The target is an AsnC family transcriptional regulator from Gammaproteobacteria, a member of a family of bacterial DNA-binding regulators; the sequence shown may be one domain of it.

Target sequence: MSGVSAVVLIKAETGLVNELAQQLARLPGVTEVFSVAGRYDLVALVRVRENEDLAEVISHQIRKLEGVIGTETLIAFRVYTKEQLAAVVDVD

The site combines β-strands, chiefly target residues 5-9, 32-34, 43-47 and 71-81, with a helix spanning K82 to V89. Much of it is hydrophobic (V7, F34, L45, L74, F77, Y80, L85, V88), edged by charged E32, R39, E72, R78 and K82.

The binder is a 63-residue minibinder with one helix and three strands. In the starting model its helix lay against target R78, Y80, V88 and V89. Strand 1 exchanged backbone hydrogen bonds with target residues 76-82, and strands 2 and 3 covered F34, V36 and L45. Binder D3, R18, K53 and E59 formed salt bridges with target R78, D90, E32 and R39.

Starting design: SLDELAERAVVLGVEKFRKESPDSIDPVEVFVSEEPGPYFNTFAIIINTKDGKYAYVEEVPLN

Co-folded model of the target and the binder:
């Protein structure tokens, strides 16, 4: 996950989630799009150059897409390696 | 603490992944991103495997 600048959570209008996912995948800087369950419908991974403030710009472009009801942008990151996961998940 | 909330989110995300992936695909790496809130923190959990990536969104209460 190195190189990810932001994770964008997206709430979409019912019936537009799949089309919105395809449109998101075509945006510059959006490297991956996932369907999720719960309060949000989609998760987009955004990667920009280190000296660019494009994460905010890309989030604004995402908000313009038809069917986007709301977004939340997450910037703080942690990475768990396989060894660290064993200590957290498999302790029980 | 914040580390405890993130670990709880990882556990929840990995549990859902394992339930949805009956072929015993093991996570290689998990990326966790968070947004603090007044009643719960929202987490995006990205599970990287040899076959692809999977995403989960979890809301973990602060208490």
């Amino acid at each position: 996950m190195s190189g990810v600048s932001a994770v964008v959570l997206i709430k979409a209008e019912t019936g537009l989630v799949n089309e919105l996912a395809q449109q998101l995948a075509r945006l510059p800087g959006v490297t991956e799009v996932f369907s999720v369950a719960g309060r949000y419908d989609l998760v987009a991974l955004v990667r920009v150059r280190e000296n660019e403030d494009l994460a905010e710009v890309i989030s604004h472009q995402i908000r313009k897409l038809e069917g986007v009801i709301g977004t939340e942008t997450l910037i703080a990151f942690r990475v768990y390696t396989k060894e660290q996961l064993a200590a957290v998940v498999d302790v029980d | 603490s914040l580390d405890e909330l993130a670990e709880r989110a990882v556990v929840l995300g990995v549990e859902k992944f394992r339930k949805e992936s009956p072929d015993s695909i093991d996570p290689v790496e998990v990326f966790v991103s968070e947004e603090p809130g007044p009643y719960f923190n929202t987490f995006a959990i990205i599970i990287n495997t040899k076959d692809g990536k999977y995403a989960y969104v979890e809301e973990v209460p602060l208490n």

Structures were modelled and every verdict on binding comes from a computed interface score; nothing was measured.

### S33Y + K53S

These mutations changed a loop residue after strand 1 and a residue in strand 3. The variant scored level with the baseline, here the starting design, which was kept. S33 had touched target V7, L74 and F77, with a side-chain hydrogen bond to the backbone of A76. Y33 lost that bond but also reached V4 and A6. S53 kept contact with F34 but lost K53's salt bridge with E32. Added aromatic contact may have offset the lost polar ones.

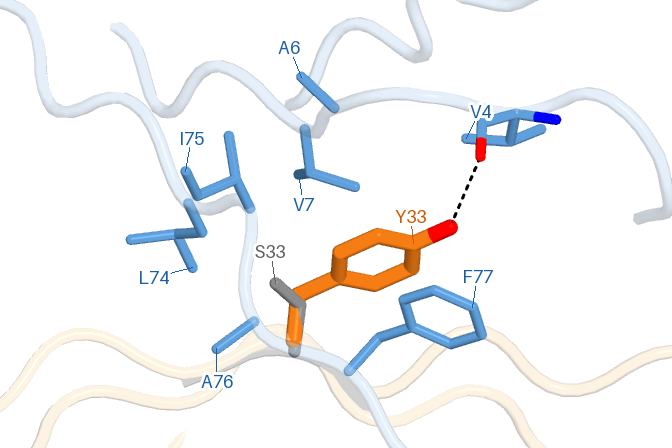
Close-up of S33Y with target V4, A6, V7, L74, I75, A76 and F77; the old side chain is gray, the new one orange and the target blue. Dashes in these pictures mark polar contacts in a single prediction; the text counts only contacts that most of the models share.

### N41T + Y56R

The mutated positions lie in strand 2 and strand 3. The variant scored above the baseline and replaced it. Neither position had a steady target contact before or after, so the contacts do not explain the gain. The modelled pose did shift: binder L2 and A6 now met target F77 and E7 met Y80, while A6 left R78, V14 left V89 and V28 lost its backbone hydrogen bond with K82. The two mutations were not separated.

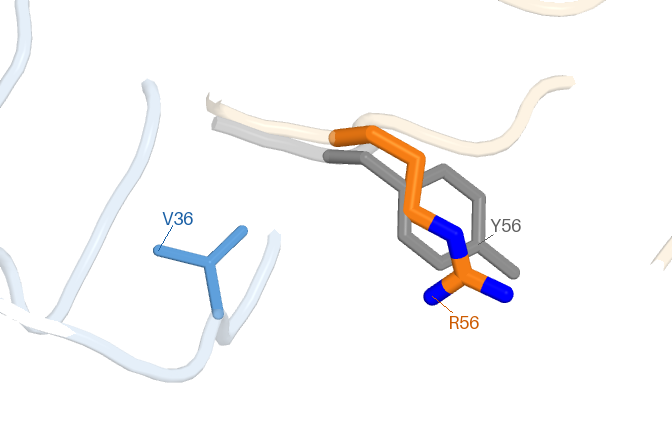
Close-up of Y56R with target V36.

### E29S + F31I

Both mutations fell in strand 1. The variant scored far below the baseline, which stayed in place. E29 had touched target M1 and V79 and hydrogen-bonded to S2; S29 made only slight contact with Y80, T81 and L85. F31 had covered M1, V4, V7, L74, I75 and A76, whereas I31 met only F77. Losing the broad aromatic side chain probably hurt, though E29S may have contributed.

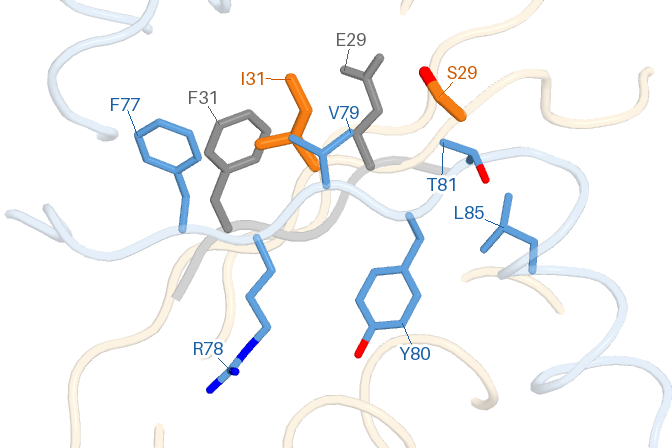
Close-up of F31I and E29S, with the old binder laid onto the new pose and target F77, R78, V79, Y80, T81 and L85.

### D3N + E59Q

One mutation was near the start of the helix, the other in strand 3. The variant scored below the baseline and was not adopted. D3's salt bridge with target R78 became a hydrogen bond from N3. E59 had packed against R39 and paired with its charge; Q59 only grazed R39 and Y40. Both mutations removed a negative charge facing an arginine, a likely cost, but their shares are unknown.

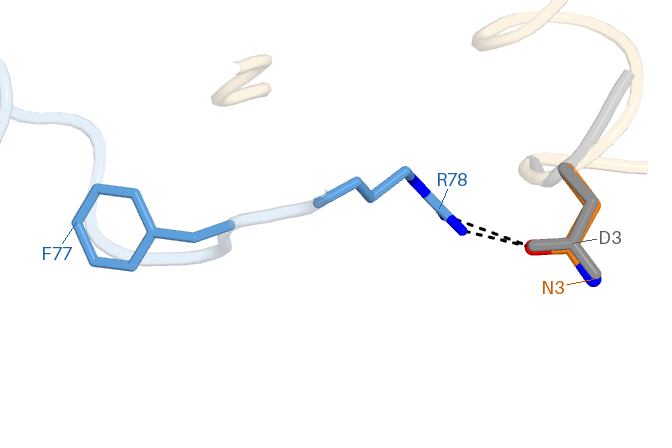
Close-up of D3N with target F77 and R78.

### K53L

This single mutation was in strand 3. The variant scored far below the baseline, so the baseline stood. K53 had rested against target E32 and F34, but with leucine the model gave no reliable placement of the binder. Leucine cannot match the charge of E32, yet without readable new contacts the size of the drop remains unexplained.

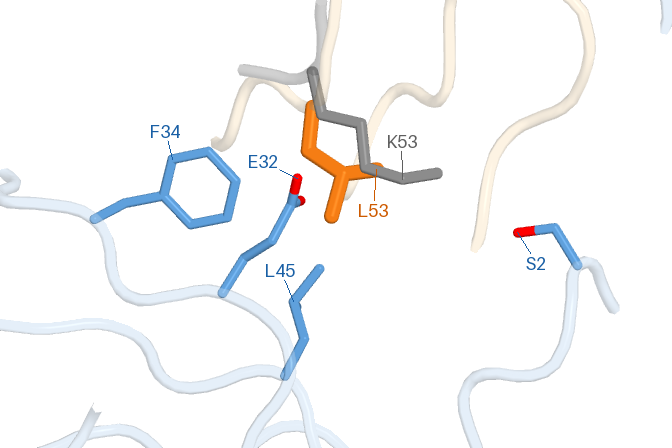
Close-up of K53L, with the variant laid onto the earlier design's pose and target S2, E32, F34 and L45.

### D3E

Here the helix residue facing target R78 was exchanged for a longer one of the same charge. The variant scored about the same as the baseline, which was retained. D3's salt bridge with R78 disappeared from the model, and E3 made only slight contact with F77. That single salt bridge may therefore add little to the predicted score.

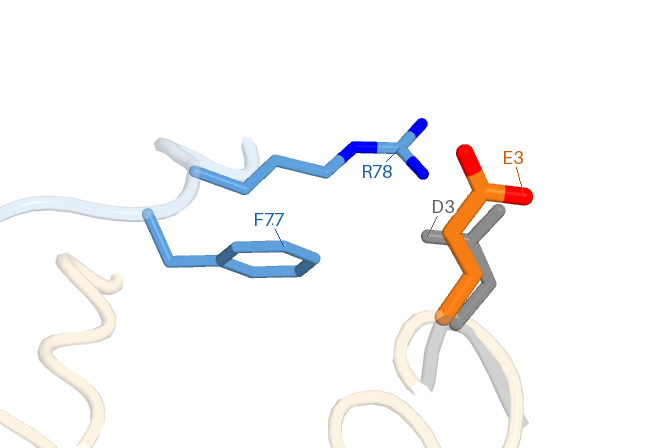
Close-up of D3E with target F77 and R78.

### E7Q + K53P

The first mutation was in the helix, the second in strand 3. The variant scored far below the baseline and was set aside. E7 had touched target Y80 and V88; Q7 kept only V88. P53 kept F34 but lost E32. In a shifted pose, V28 and V30 gained backbone hydrogen bonds with K82 and Y80, but L2 and A6 lost F77 and V11 lost V89. Proline generally suits strands poorly, which may have contributed.

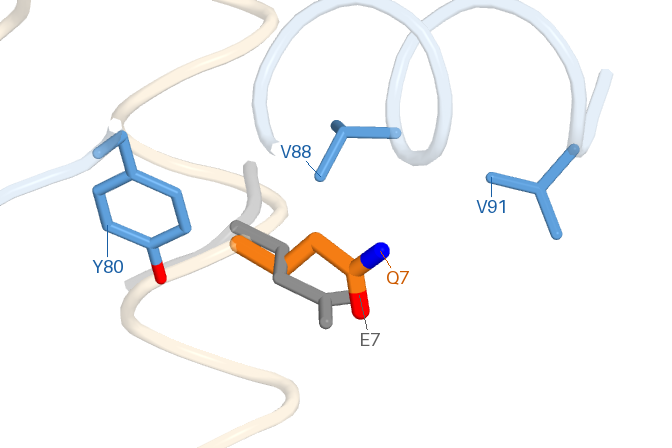
Close-up of E7Q with target Y80, V88 and V91.

### R18K + A55R

These mutations were at the far end of the helix and in strand 3. The variant was predicted to impair binding severely, and the baseline was unchanged. R18 had touched target V89, and A55 had sat against F34 and V43. The variant had no trustworthy modelled placement. A large charged side chain is a plausible misfit beside F34 and V43, but R18K was not tested apart from it.

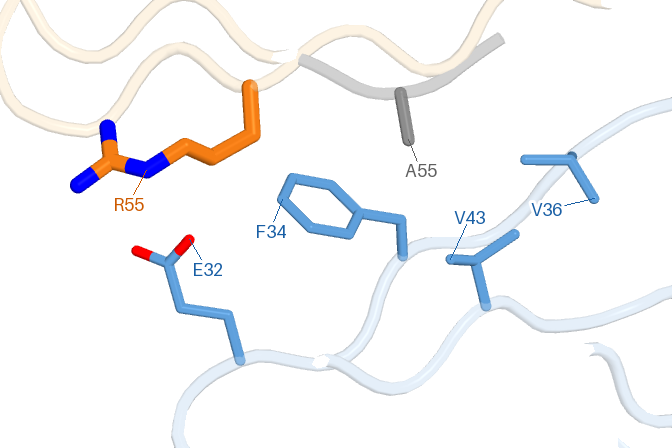
Close-up of A55R, with the variant laid onto the earlier design's pose and target E32, F34, V36 and V43.

### S33G + A44R

The mutations were in the loop after strand 1 and in strand 2. The variant scored far below the baseline, which remained. S33 had hydrogen-bonded to target E72, and A44 had touched V7. Glycine has no side chain to make that bond, and arginine puts bulk and charge near a hydrophobic valine. Either could have contributed to the loss of a dependable pose.

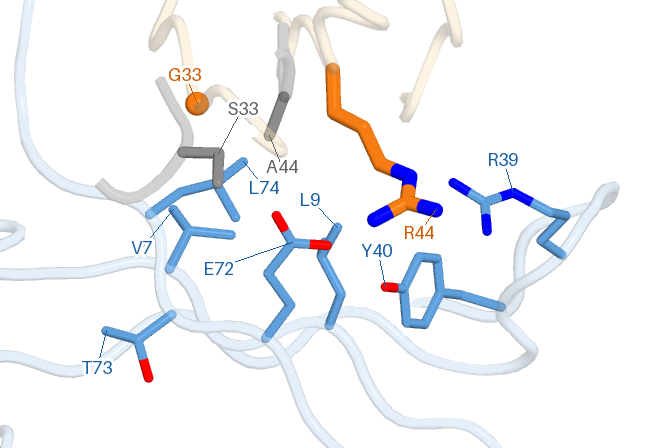
Close-up of A44R and S33G, with the variant laid onto the earlier design's pose and target V7, L9, R39, Y40, E72, T73 and L74.

### D3Q + E7L

Both mutations were in the helix, and both removed a negative charge. The variant matched the baseline, which was kept. D3's salt bridge with target R78 gave way to slight contact of Q3 with F77 and R78. L7 still touched Y80 and V88, as E7 had. Leucine's hydrophobic character probably suits these neighbors, so the charge at position 7 seems dispensable.

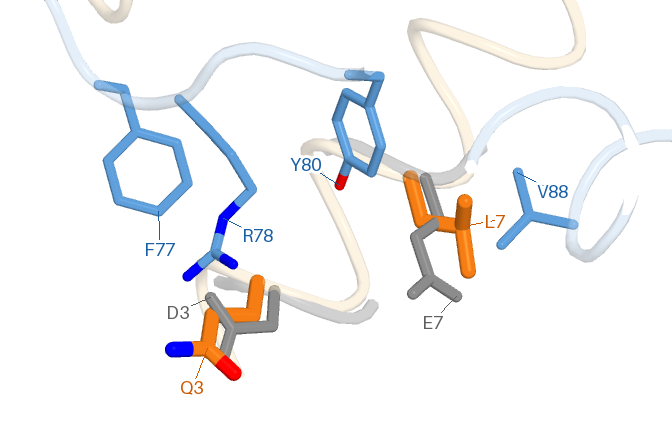
Close-up of E7L and D3Q with target F77, R78, Y80 and V88.

### E7I + A55I

This pair joined a helix mutation to one in strand 3. The variant scored far below the baseline and was not carried forward. E7 had touched target Y80 and V88, and A55 had touched F34 and V43; the model no longer placed the binder with confidence. Since E7L had held level alongside D3Q, the extra bulk at position 55 is the likelier problem, though this remains unproven.

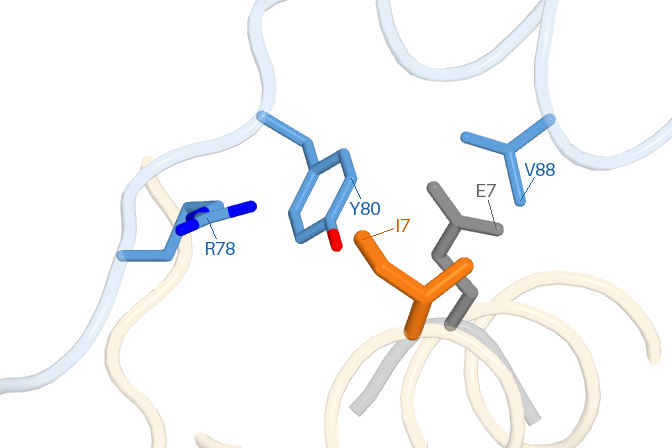
Close-up of E7I, with the variant laid onto the earlier design's pose and target R78, Y80 and V88.

### R18L + E34Q

One mutation was at the end of the helix, the other in the loop after strand 1. No real change in score followed, and the baseline stayed. L18 touched target V89 as R18 had, and Q34 touched I75 as E34 had. Both mutations removed a charge while keeping the contact, which may be why the score held.

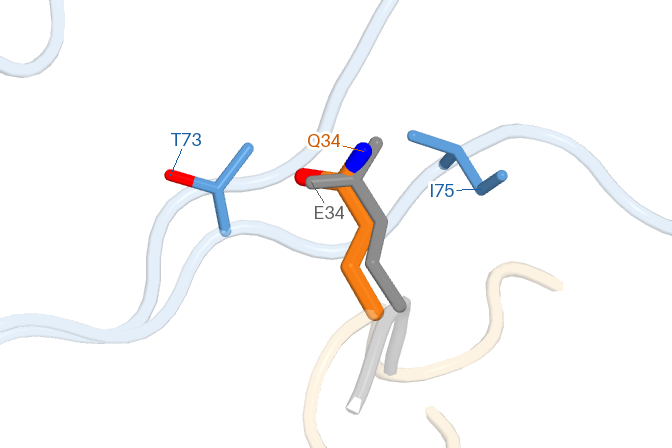
Close-up of E34Q with target T73 and I75.

### V10M + S33L

The helix and the loop after strand 1 were mutated together. The variant scored far below the baseline, which held its place. M10 kept target Y80 and added L85 and V88. L33 gained V7, L74 and F77 but lost S33's hydrogen bond to E72. Meanwhile L2 and A6 lost F77, and E7 lost Y80. The added hydrophobic contacts evidently did not compensate, and the cause cannot be assigned to either mutation.

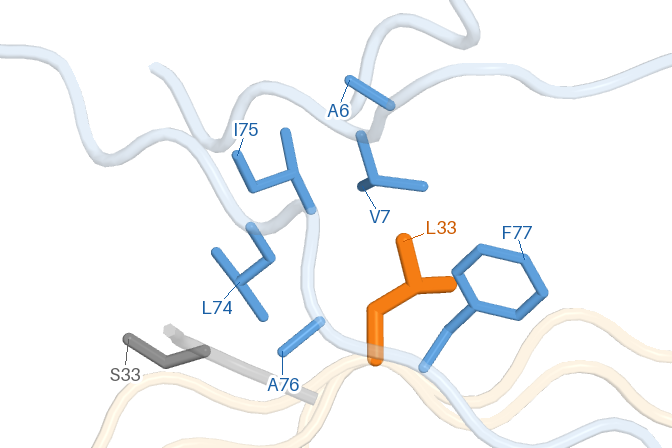
Close-up of S33L, with the old binder laid onto the new pose and target A6, V7, L74, I75, A76 and F77.

### E7Y

This single mutation placed an aromatic residue in the helix. The variant scored below the baseline and was not adopted. Y7 hydrogen-bonded to the backbone of target V88 and touched its side chain, but lost E7's contact with Y80. Nearby, V11 and R18 lost V89, and I25 lost L85. Tyrosine's size may have disturbed these neighbors.

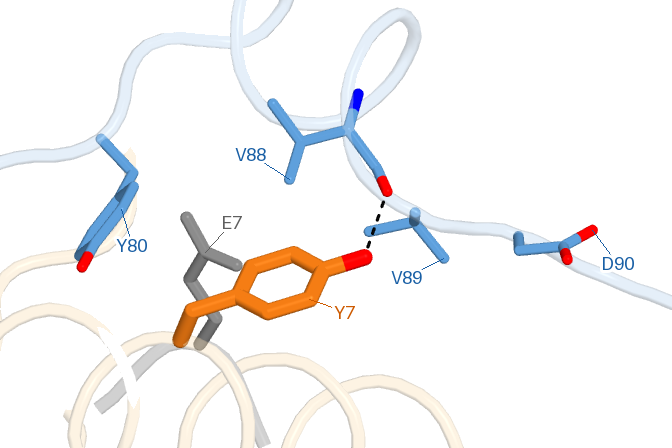
Close-up of E7Y with target Y80, V88, V89 and D90.

### P27I + A44Y

The mutations were in strand 1 and strand 2. The variant scored far below the baseline, which did not change. P27 had touched target V79 and A44 had touched V7, but no reliable pose was modelled for the variant. Tyrosine may be too large beside V7, as arginine may have been at the same position; P27I cannot be cleared of blame.

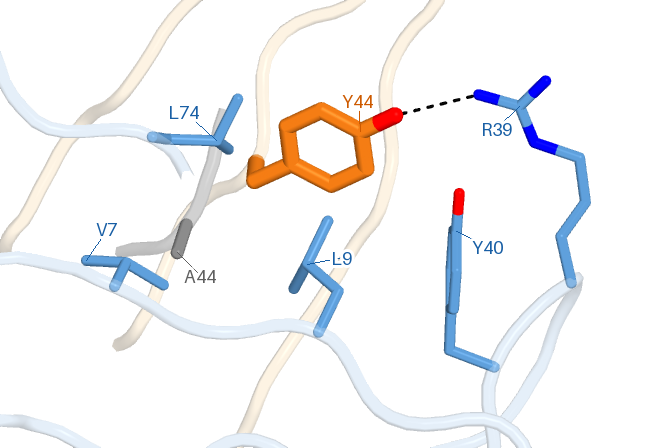
Close-up of A44Y with target V7, L9, R39, Y40 and L74.

### P27M

This mutation changed strand 1 alone. The variant scored above the baseline and became the new one. M27 itself made only slight contact with target V79, Y80, T81 and L85. Around it, V14 regained V89, S24 hydrogen-bonded to K82, and D26 formed a backbone hydrogen bond with K82; E7 lost Y80 and R18 lost V89. Replacing rigid proline with flexible methionine may have let the neighboring segment settle better.

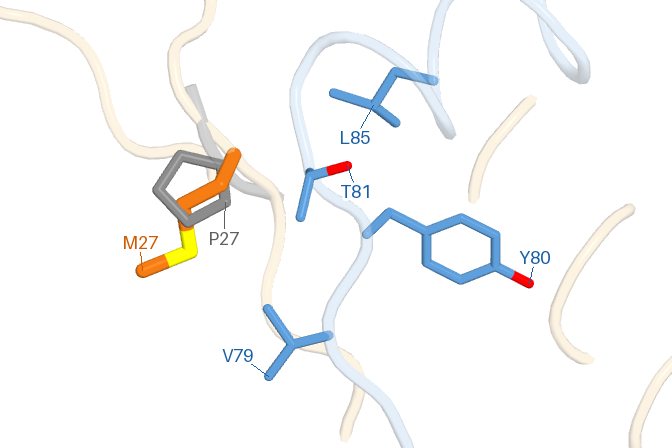
Close-up of P27M with target V79, Y80, T81 and L85.

### D3E + G13A

Both mutations were in the helix. The variant scored level with the baseline, so nothing was carried forward. E3 kept D3's salt bridge with target R78 and also packed against it. Position 13 touched nothing steadily in either form. Binder I46 lost F34 and L45, without a visible effect on the score. Preserving the charge at position 3 probably helped keep the two level.

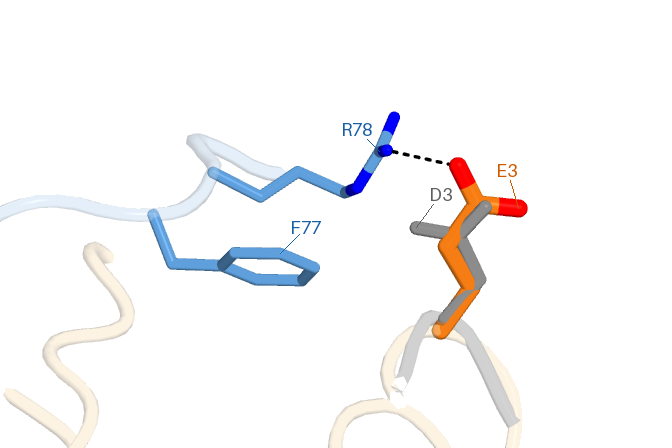
Close-up of D3E with target F77 and R78.

### G37N + K53L

A loop mutation was combined with one in strand 3. The variant scored above the baseline and replaced it. Position 37 had no steady target contact before or after. K53 had paired with target E32 but also sat near like-charged R47; L53 kept contact with E32 and F34. Losing that repulsion while keeping the hydrophobic contact may have helped. K53L alone had scored far below an earlier baseline with P27 and G37, so its effect appears to depend on context, and G37N's share is unknown.

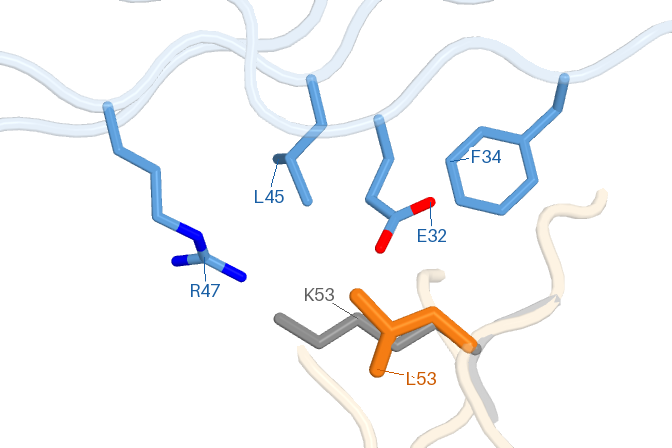
Close-up of K53L with target E32, F34, L45 and R47.

### V30Y + Y54I

These mutations were in strand 1 and strand 3. The variant scored far below the baseline, which was retained. V30 had touched target F77, R78 and Y80, with backbone hydrogen bonds to F77 and R78; Y54 had only brushed F34. No dependable pose remained. Tyrosine may be too bulky for valine's place, but Y54I was not tested separately.

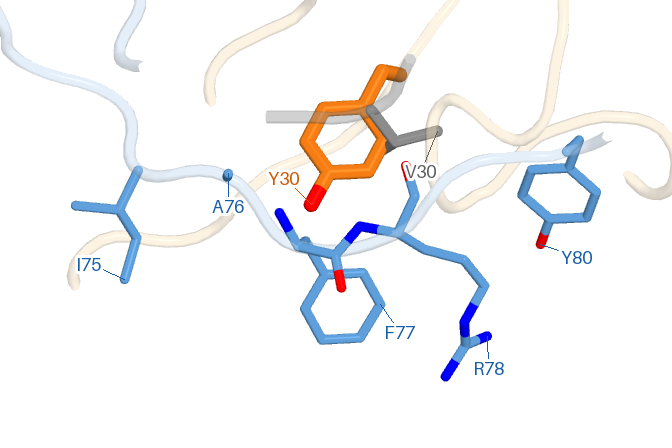
Close-up of V30Y, with the variant laid onto the earlier design's pose and target I75, A76, F77, R78 and Y80.

### The final design

The best design was the G37N + K53L variant, which also carried N41T, Y56R and P27M. It scored far above the starting design, and its modelled interface was confident.

Final design: SLDELAERAVVLGVEKFRKESPDSIDMVEVFVSEEPNPYFTTFAIIINTKDGLYARVEEVPLN

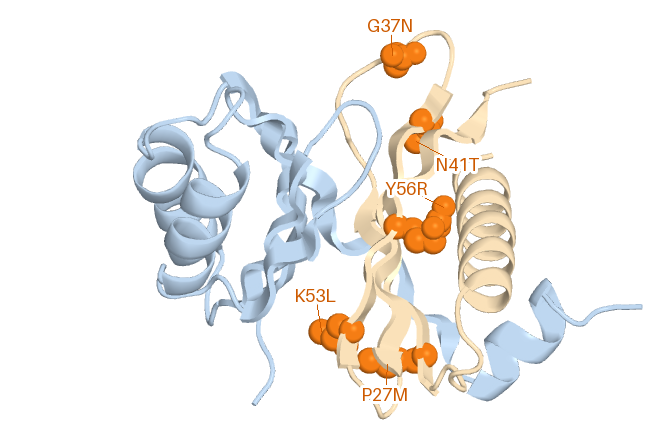
The whole final complex, with the target pale blue, the binder pale orange and the side chains that differ from the start as orange spheres.

### What this target wants from a binder

The predictions favored a hydrophobic core with strand pairing and charges at its edge. In strand 1, F31 covered target V7, L45 and L74, while V28, V30 and V32 joined backbone hydrogen bonding to side-chain contact. Aromatic bulk at 31 and a modest side chain at 30 look worth keeping, although both were tested only in pairs.

Positions 44 and 55 appeared to want small residues. Alanine sat beside target V7 at the first and F34 at the second, and every larger replacement tried came with a severe loss, always alongside another mutation.

On the helix, V10 and V14 met target Y80 and V89. Position 7 accepted leucine but did worse with tyrosine. Position 3 was forgiving: glutamate held level, as did glutamine beside E7L. Keeping an acid at 59 to pair with target R39 is sensible, though its loss was tested only together with D3N.

Position 33 sat near target E72 and L74. Serine served well there, tyrosine held level with K53S in the starting design, and the glycine and leucine pairs fell far behind. Leucine at 53 was favored against F34 only in the later background, so it should be retested whenever its surroundings change. Methionine at 27 was the clearest single gain. The gain from N41T + Y56R came without direct contacts, a reminder that residues away from the interface can matter to the prediction.

Things to avoid are bulk or charge beside V7 and F34, proline at 53, and trading F31 for something smaller. Binder E35 still lay near like-charged E72, an untested place to look next.